# Fitting a minibinder to the sheet of a glyoxalase-family protein

How does a small protein grip a surface that mixes oily side chains with acids and exposed backbone? Covering the nonpolar parts pays, but any polar group that loses its water needs a new partner. That is the problem posed by the strands and loops of our target, a glyoxalase/bleomycin resistance protein/dioxygenase.

The target's sequence: MPPHEKLNYVEFPCKDLAATKSFFQDAFGWTFVDYGPQYSAFADEGLDGGFFQSDQAATTATGSALLVFYSQKLEETQKKVESAGGTIIKPIFSFPGGRRFQFTEPSGNEFAVWSDQ

The starting minibinder, 63 residues long: DENLLYEVRYTKKDKNGKPRRYRVDVTAAARRMGLSKSKLEFQLRFAAERMKATDPEVIERRQ

Folding the sequences together gives this model.
Amino acid sequence: MPPHEKLNYVEFPCKDLAATKSFFQDAFGWTFVDYGPQYSAFADEGLDGGFFQSDQAATTATGSALLVFYSQKLEETQKKVESAGGTIIKPIFSFPGGRRFQFTEPSGNEFAVWSDQ
Amino acid sequence: DENLLYEVRYTKKDKNGKPRRYRVDVTAAARRMGLSKSKLEFQLRFAAERMKATDPEVIERRQ
């Protein structure tokens, strides 16, 4: 049973479902279920969620929430993101308690990865 | 456990004026993903809402 009144599911717009699925498969090992040609879902990646066909992208400039991955090997994760077709929009920078980089995946949705290592 | 096949009807029509249809084999997807069937059924309902489809219908069950 999902925990009462906790965050449980996230949805993203997606300009290119095939490209986005390939990116998350290649970079992070995600797997997807297709619910028709305009919706792909993932599960157990911190949250369950889905990508729906849209001309929009979720970016901080447009006021969308920024979802942040954790990595124990930040540089290694950045290379995986780049190799999978992501674009680094903020290189690794330091803050008290950690480091972070930010990227867009092929549909333009923005994410970050942080580390305390 | 039932072998569930859902059919989703989209509001957008094909070139012949008929509703577009898509089938999801929830049992096969659950096995492939290592997920519960109920989780996939919830995802199917979220997907149907986003695509403005009719509610999913179970069209096949197994013992």

All structures and binding effects here, however plausible, are computed rather than measured. Each mutant is compared with its parent, the best design up to that point.

## The face of the second helix

Where does p.Ala47Gly stand relative to the parent? Behind it in predicted binding. The binder's Ala47 rests against target Tyr35 and Tyr39, while the mutant cannot be placed reliably on the target. Glycine probably costs both a snug methyl group and some helix stability.

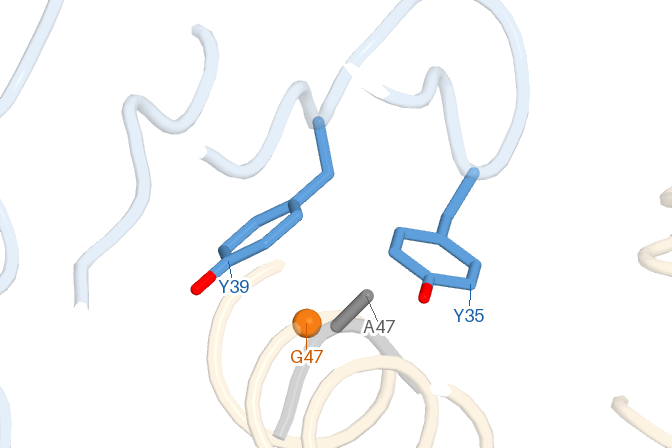
The p.Ala47Gly site with target Tyr35 and Tyr39; close-ups show old side chains in gray, new ones in orange and target residues in blue. These views use one predicted model apiece and draw its polar contacts as dashes; the description keeps to bonds found in a majority of the models.

Will the target be bound less tightly after p.Leu44Ile and p.Arg50Leu? Yes, according to the prediction. In the parent, Leu44 touches target Tyr35, and Arg50 lies against target Tyr39 and Phe52 while forming a salt bridge with Glu11. The mutant yields no trustworthy complex. Either the lost charge or isoleucine's poorer fit in a helix could be responsible.

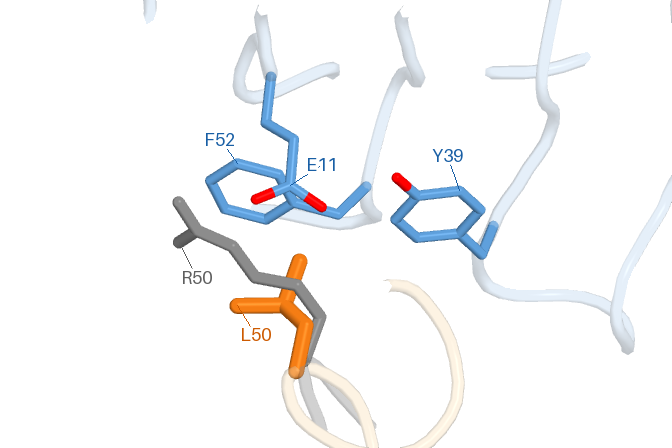
The p.Arg50Leu site with target Glu11, Tyr39 and Phe52.

Would p.Leu40Tyr make a stronger or a weaker candidate? Weaker, the modelling suggests. Binder Leu40 touches target Val33, and its backbone hydrogen-bonds to target Tyr35. With tyrosine, no convincing arrangement emerges, perhaps because the ring is too bulky. The starting design remains the parent.

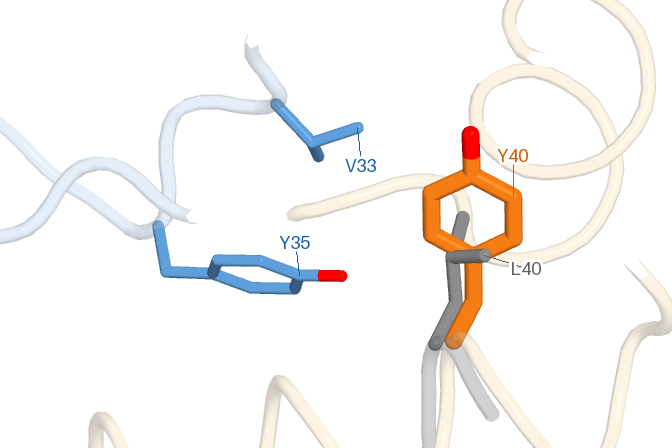
The p.Leu40Tyr site with target Val33 and Tyr35.

How does a mutant with p.Lys39Arg, p.Leu44Phe, p.Asp55Asn and p.Pro56Gln compare with the parent? It comes out ahead in predicted binding, and all four replacements carry forward. Binder Arg39 keeps the salt bridges to target Asp44 and Asp48, and Phe44 now meets target Tyr35 with a ring. In the binder's loop, Gln56 gains a hydrogen bond to target Gln38, while position 55 still has no lasting contact. Aromatic packing and the new bond may both help, but their effects cannot be separated.

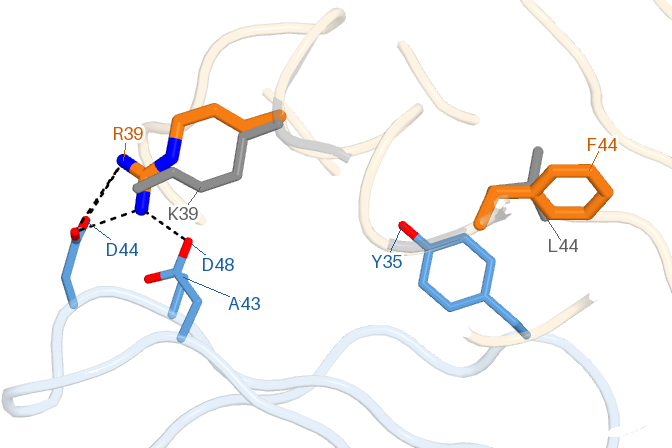
The p.Lys39Arg and p.Leu44Phe sites with target Tyr35, Ala43, Asp44 and Asp48.

## The periphery and the patch around target Val33

Do p.Glu2Pro and p.Arg21Glu loosen the hold on the target? No, it is predicted to be much tighter, and this mutant becomes the parent. Neither position has a steady target contact before or after, so the contacts offer no direct explanation. Elsewhere, binder Val26, Arg32 and Met33 gain packing against target Val33, Thr31 and Phe42, respectively, while some contacts with the target's Gly36 to Gln38 loop disappear. The binder may be settling differently.

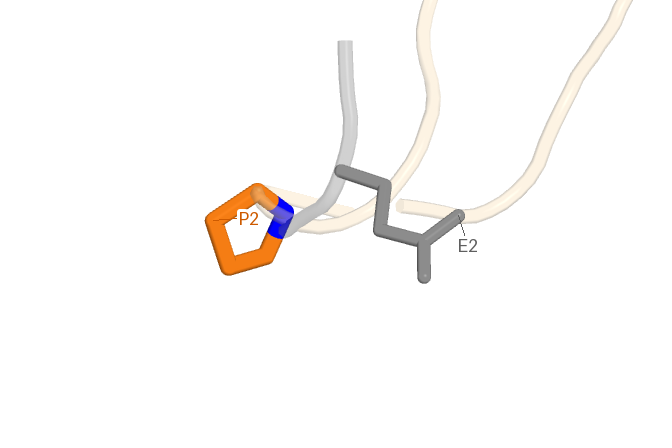
The p.Glu2Pro site, with the old binder laid onto the new pose and no target residue near enough to draw.

Is p.Met33Tyr a stronger or a weaker candidate? Far weaker, by prediction. Met33, on the binder's first helix, reaches target Thr31, Phe32, Val33 and Phe42. Tyrosine reaches only Val33, and binder Val26, Ala29 and Arg32 lose their packing too. A flexible chain seems to follow this surface better than a rigid ring.

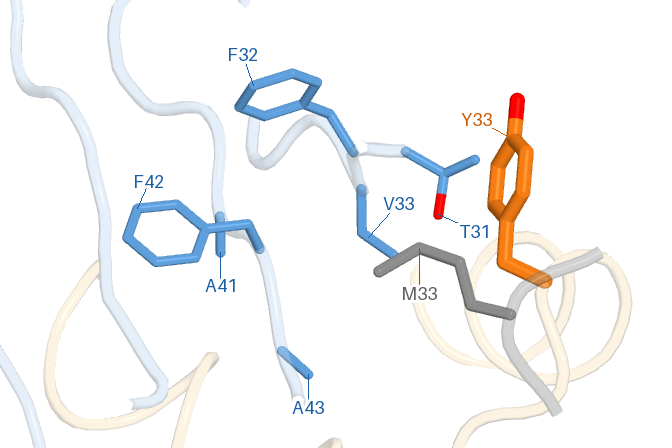
The p.Met33Tyr site with target Thr31 to Val33 and Ala41 to Ala43.

Where do p.Leu40Val and p.Gln43Leu leave the design? Far behind the parent in computed binding. The binder's shorter Val40 keeps the backbone bond to target Tyr35 but no longer reaches Val33. Binder Leu43 adds contact with target Tyr9 and Asp48, yet cannot make glutamine's hydrogen bond to Tyr35. Either loss could outweigh the added packing.

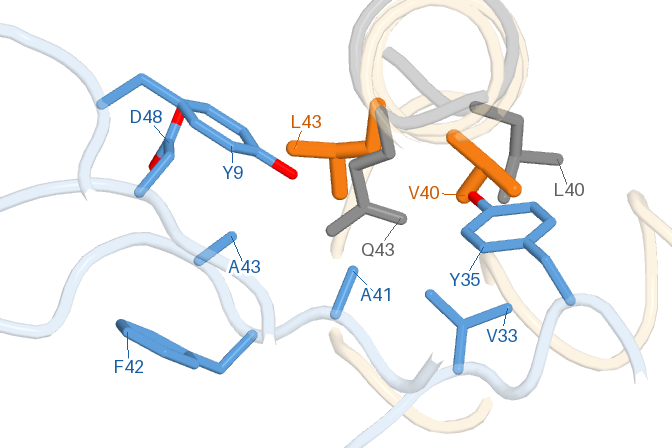
The p.Leu40Val and p.Gln43Leu sites with target residues including Tyr9, Val33, Tyr35 and Asp48.

Will binding be looser after p.Leu40Tyr and p.Arg50Leu? Yes, it is expected to be much looser. There is no dependable structure to inspect, but the pair plausibly crowds target Val33 while depriving target Glu11 of a positive partner. Tyrosine has already fared poorly alone, so the share due to Leu50 is uncertain.

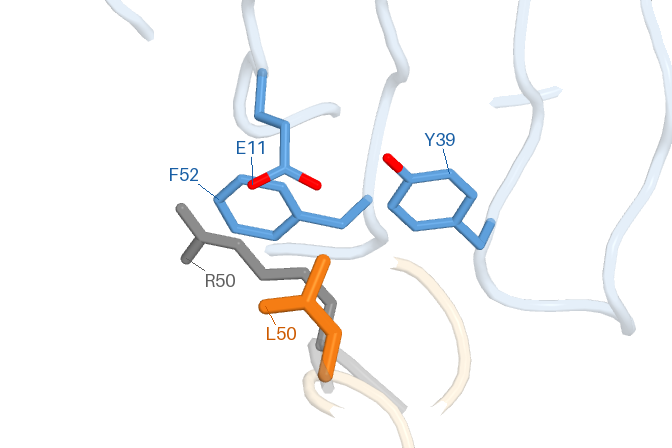
The p.Arg50Leu site beside target Glu11, Tyr39 and Phe52.

## Along the target's Tyr35 loop

Would p.Lys12Ala strengthen or weaken the candidate? It is predicted to strengthen it, and Ala12 joins the parent. Lys12, on the binder's first strand, hydrogen-bonds to target Gln38. Alanine gives that up, but the backbone of binder Lys13 bonds to Gln38 instead, and binder Tyr10 now touches target Tyr35 and bonds to its backbone. Trimming a long side chain may let the strand sit more comfortably.

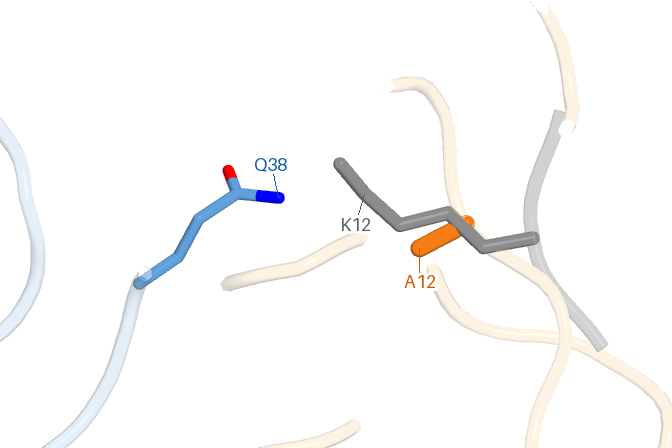
The p.Lys12Ala site with target Gln38.

Where does p.Met51Lys stand against this parent? Far behind in modelled binding. Binder Met51, on the second helix, leans on target Gln38. Lysine instead bonds to the backbone of target Tyr35, and the contacts just gained by binder Tyr10 and Lys13 vanish. It may be competing with the strand for the same loop.

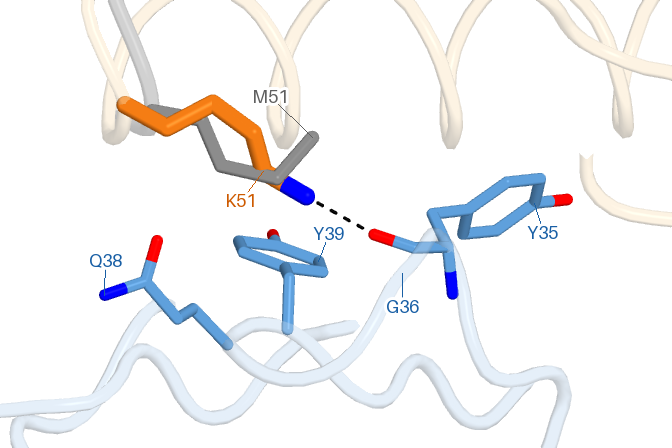
The p.Met51Lys site with target Tyr35, Gly36, Gln38 and Tyr39.

Is the target held less tightly after p.Tyr10Trp? Yes, that is the prediction. Tryptophan touches target Tyr35 and Gly36 but loses tyrosine's hydrogen bond to the Tyr35 backbone, and binder Lys13 lets go of target Gln38. A larger ring apparently cannot make up for a well-placed hydroxyl.

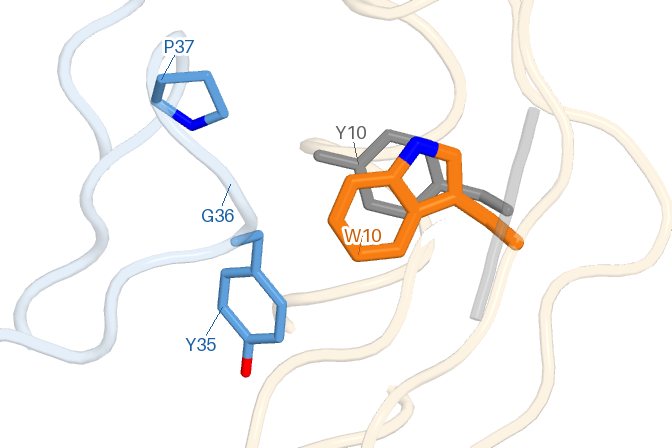
The p.Tyr10Trp site with target Tyr35, Gly36 and Pro37.

Would p.Val8Met, p.Lys13Asp, p.Arg39Lys and p.Phe44Leu together give a stronger or a weaker binder? A far weaker one, as modelled. Binder Met8 and Leu44 still touch target Tyr35, but Asp13 loses the bond to target Gln38, and Lys39 pairs with target Asp48 without Asp44. Binder Tyr10 also parts from Tyr35. The damage may be spread over several replacements.

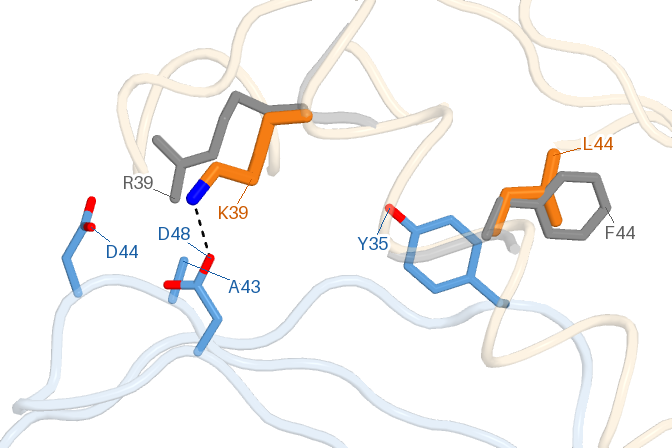
The p.Arg39Lys and p.Phe44Leu sites with target Tyr35, Ala43, Asp44 and Asp48.

## The helices and their flanking loops

How does p.Arg50Lys compare with the parent? It is about level in predicted binding, and the parent keeps arginine. Lysine still lies against target Glu11, Tyr39 and Phe52, though without the salt bridge, and binder Met51 gains contact with Tyr39. The bridge itself seems dispensable when a long, positive side chain remains.

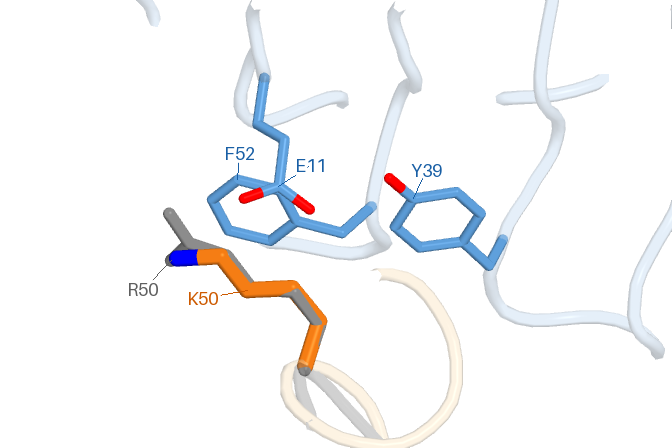
The p.Arg50Lys site with target Glu11, Tyr39 and Phe52.

Will the grip slacken with p.Val24Thr and p.Ala47Phe? Yes, it is predicted to slacken greatly. Position 24, on the binder's second strand, only grazes target Asp34 and Gly36 either way. Phe47 keeps alanine's partners, target Tyr35 and Tyr39, but binder Tyr10 and Lys13 lose their hydrogen bonds to the loop. The ring may wedge the surfaces apart, although threonine could contribute.

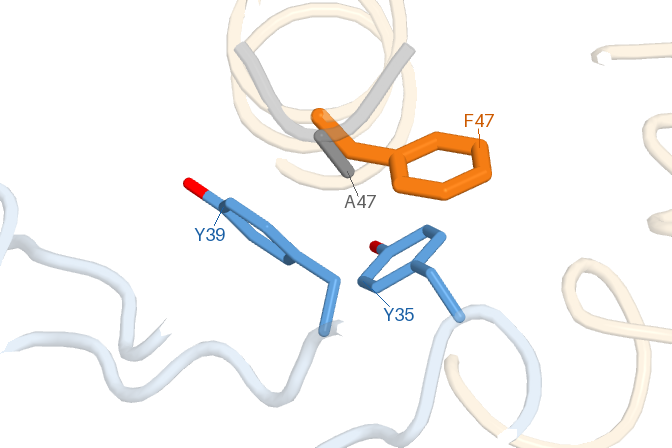
The p.Ala47Phe site with target Tyr35 and Tyr39.

Does p.Gln56Val make a stronger or a weaker candidate? Weaker, the prediction says. In this parent, Gln56 no longer has a persistent contact with the target, and valine makes none either. The contacts leave the result unexplained.

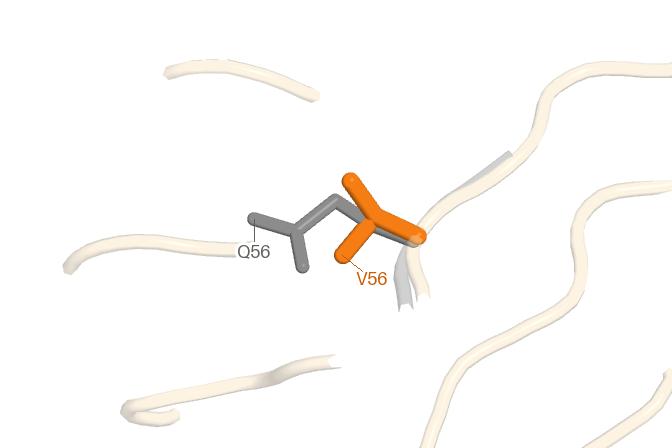
The p.Gln56Val site, with no target residue near enough to draw.

Where does a mutant with p.Arg32Lys, p.Met33Lys, p.Leu35Ile and p.Gln43Phe stand? Behind the parent in expected binding. Binder Lys32 still touches target Thr31 but loses the bond to the Phe32 backbone. Lys33 leaves methionine's patch for target Ala43 and a salt bridge with Glu45, while binder position 35 stays marginal. Phe43 packs more widely than glutamine but drops the hydrogen bond to target Tyr35. Taken together, the new contacts seem not to repay the lost ones.

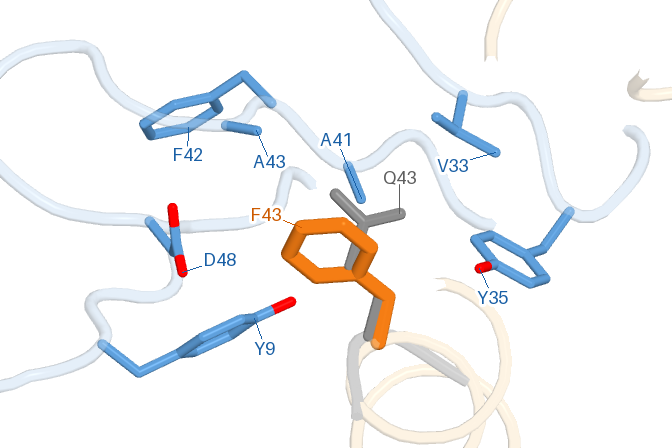
The p.Gln43Phe site with target residues including Tyr9, Tyr35, Ala41, Ala43 and Asp48.

## What this target wants

The best design carries p.Glu2Pro, p.Lys12Ala, p.Arg21Glu, p.Lys39Arg, p.Leu44Phe, p.Asp55Asn and p.Pro56Gln. It is predicted to bind far better than the start, with a confidently modelled interface.

Its sequence: DPNLLYEVRYTAKDKNGKPREYRVDVTAAARRMGLSKSRLEFQFRFAAERMKATNQEVIERRQ

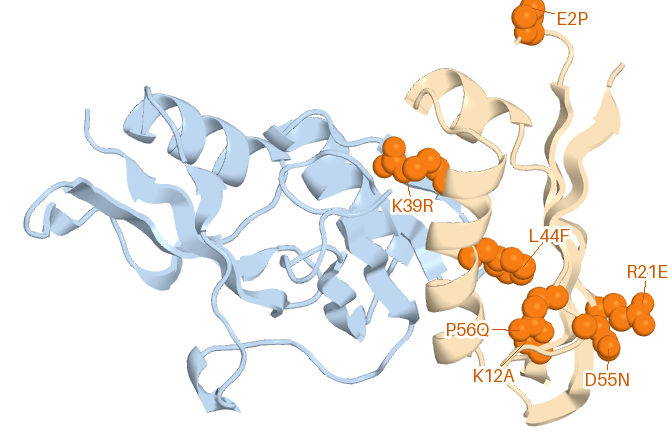
The final complex, with the target pale blue, the binder pale orange and side chains that differ from the start as orange spheres.

The predictions favor a binder that surrounds target Tyr35 with both packing and hydrogen bonds. Binder Val8, Phe44 and a small Ala47 supply nonpolar surface, while Tyr10, Gln43 and the Leu40 backbone supply the bonds. A short residue at binder position 12 seems to help the first strand meet this loop, with an uncharged Met51 beside target Gln38.

Around target Val33, the favored side chains are nonpolar and nonaromatic, like binder Met33 and Leu40. The acids suit long, positive partners: binder Arg39 for target Asp44 and Asp48, and arginine or lysine at binder position 50 near target Glu11. The binder's Pro2 and Glu21, as a pair, and Gln56 are also favored despite lacking steady contacts.

The predictions discourage tyrosine at binder positions 33 and 40, glycine or, probably, a large ring at 47, and lysine at 51. They also warn against trading a hydrogen bond for extra bulk at position 10, and possibly at 43.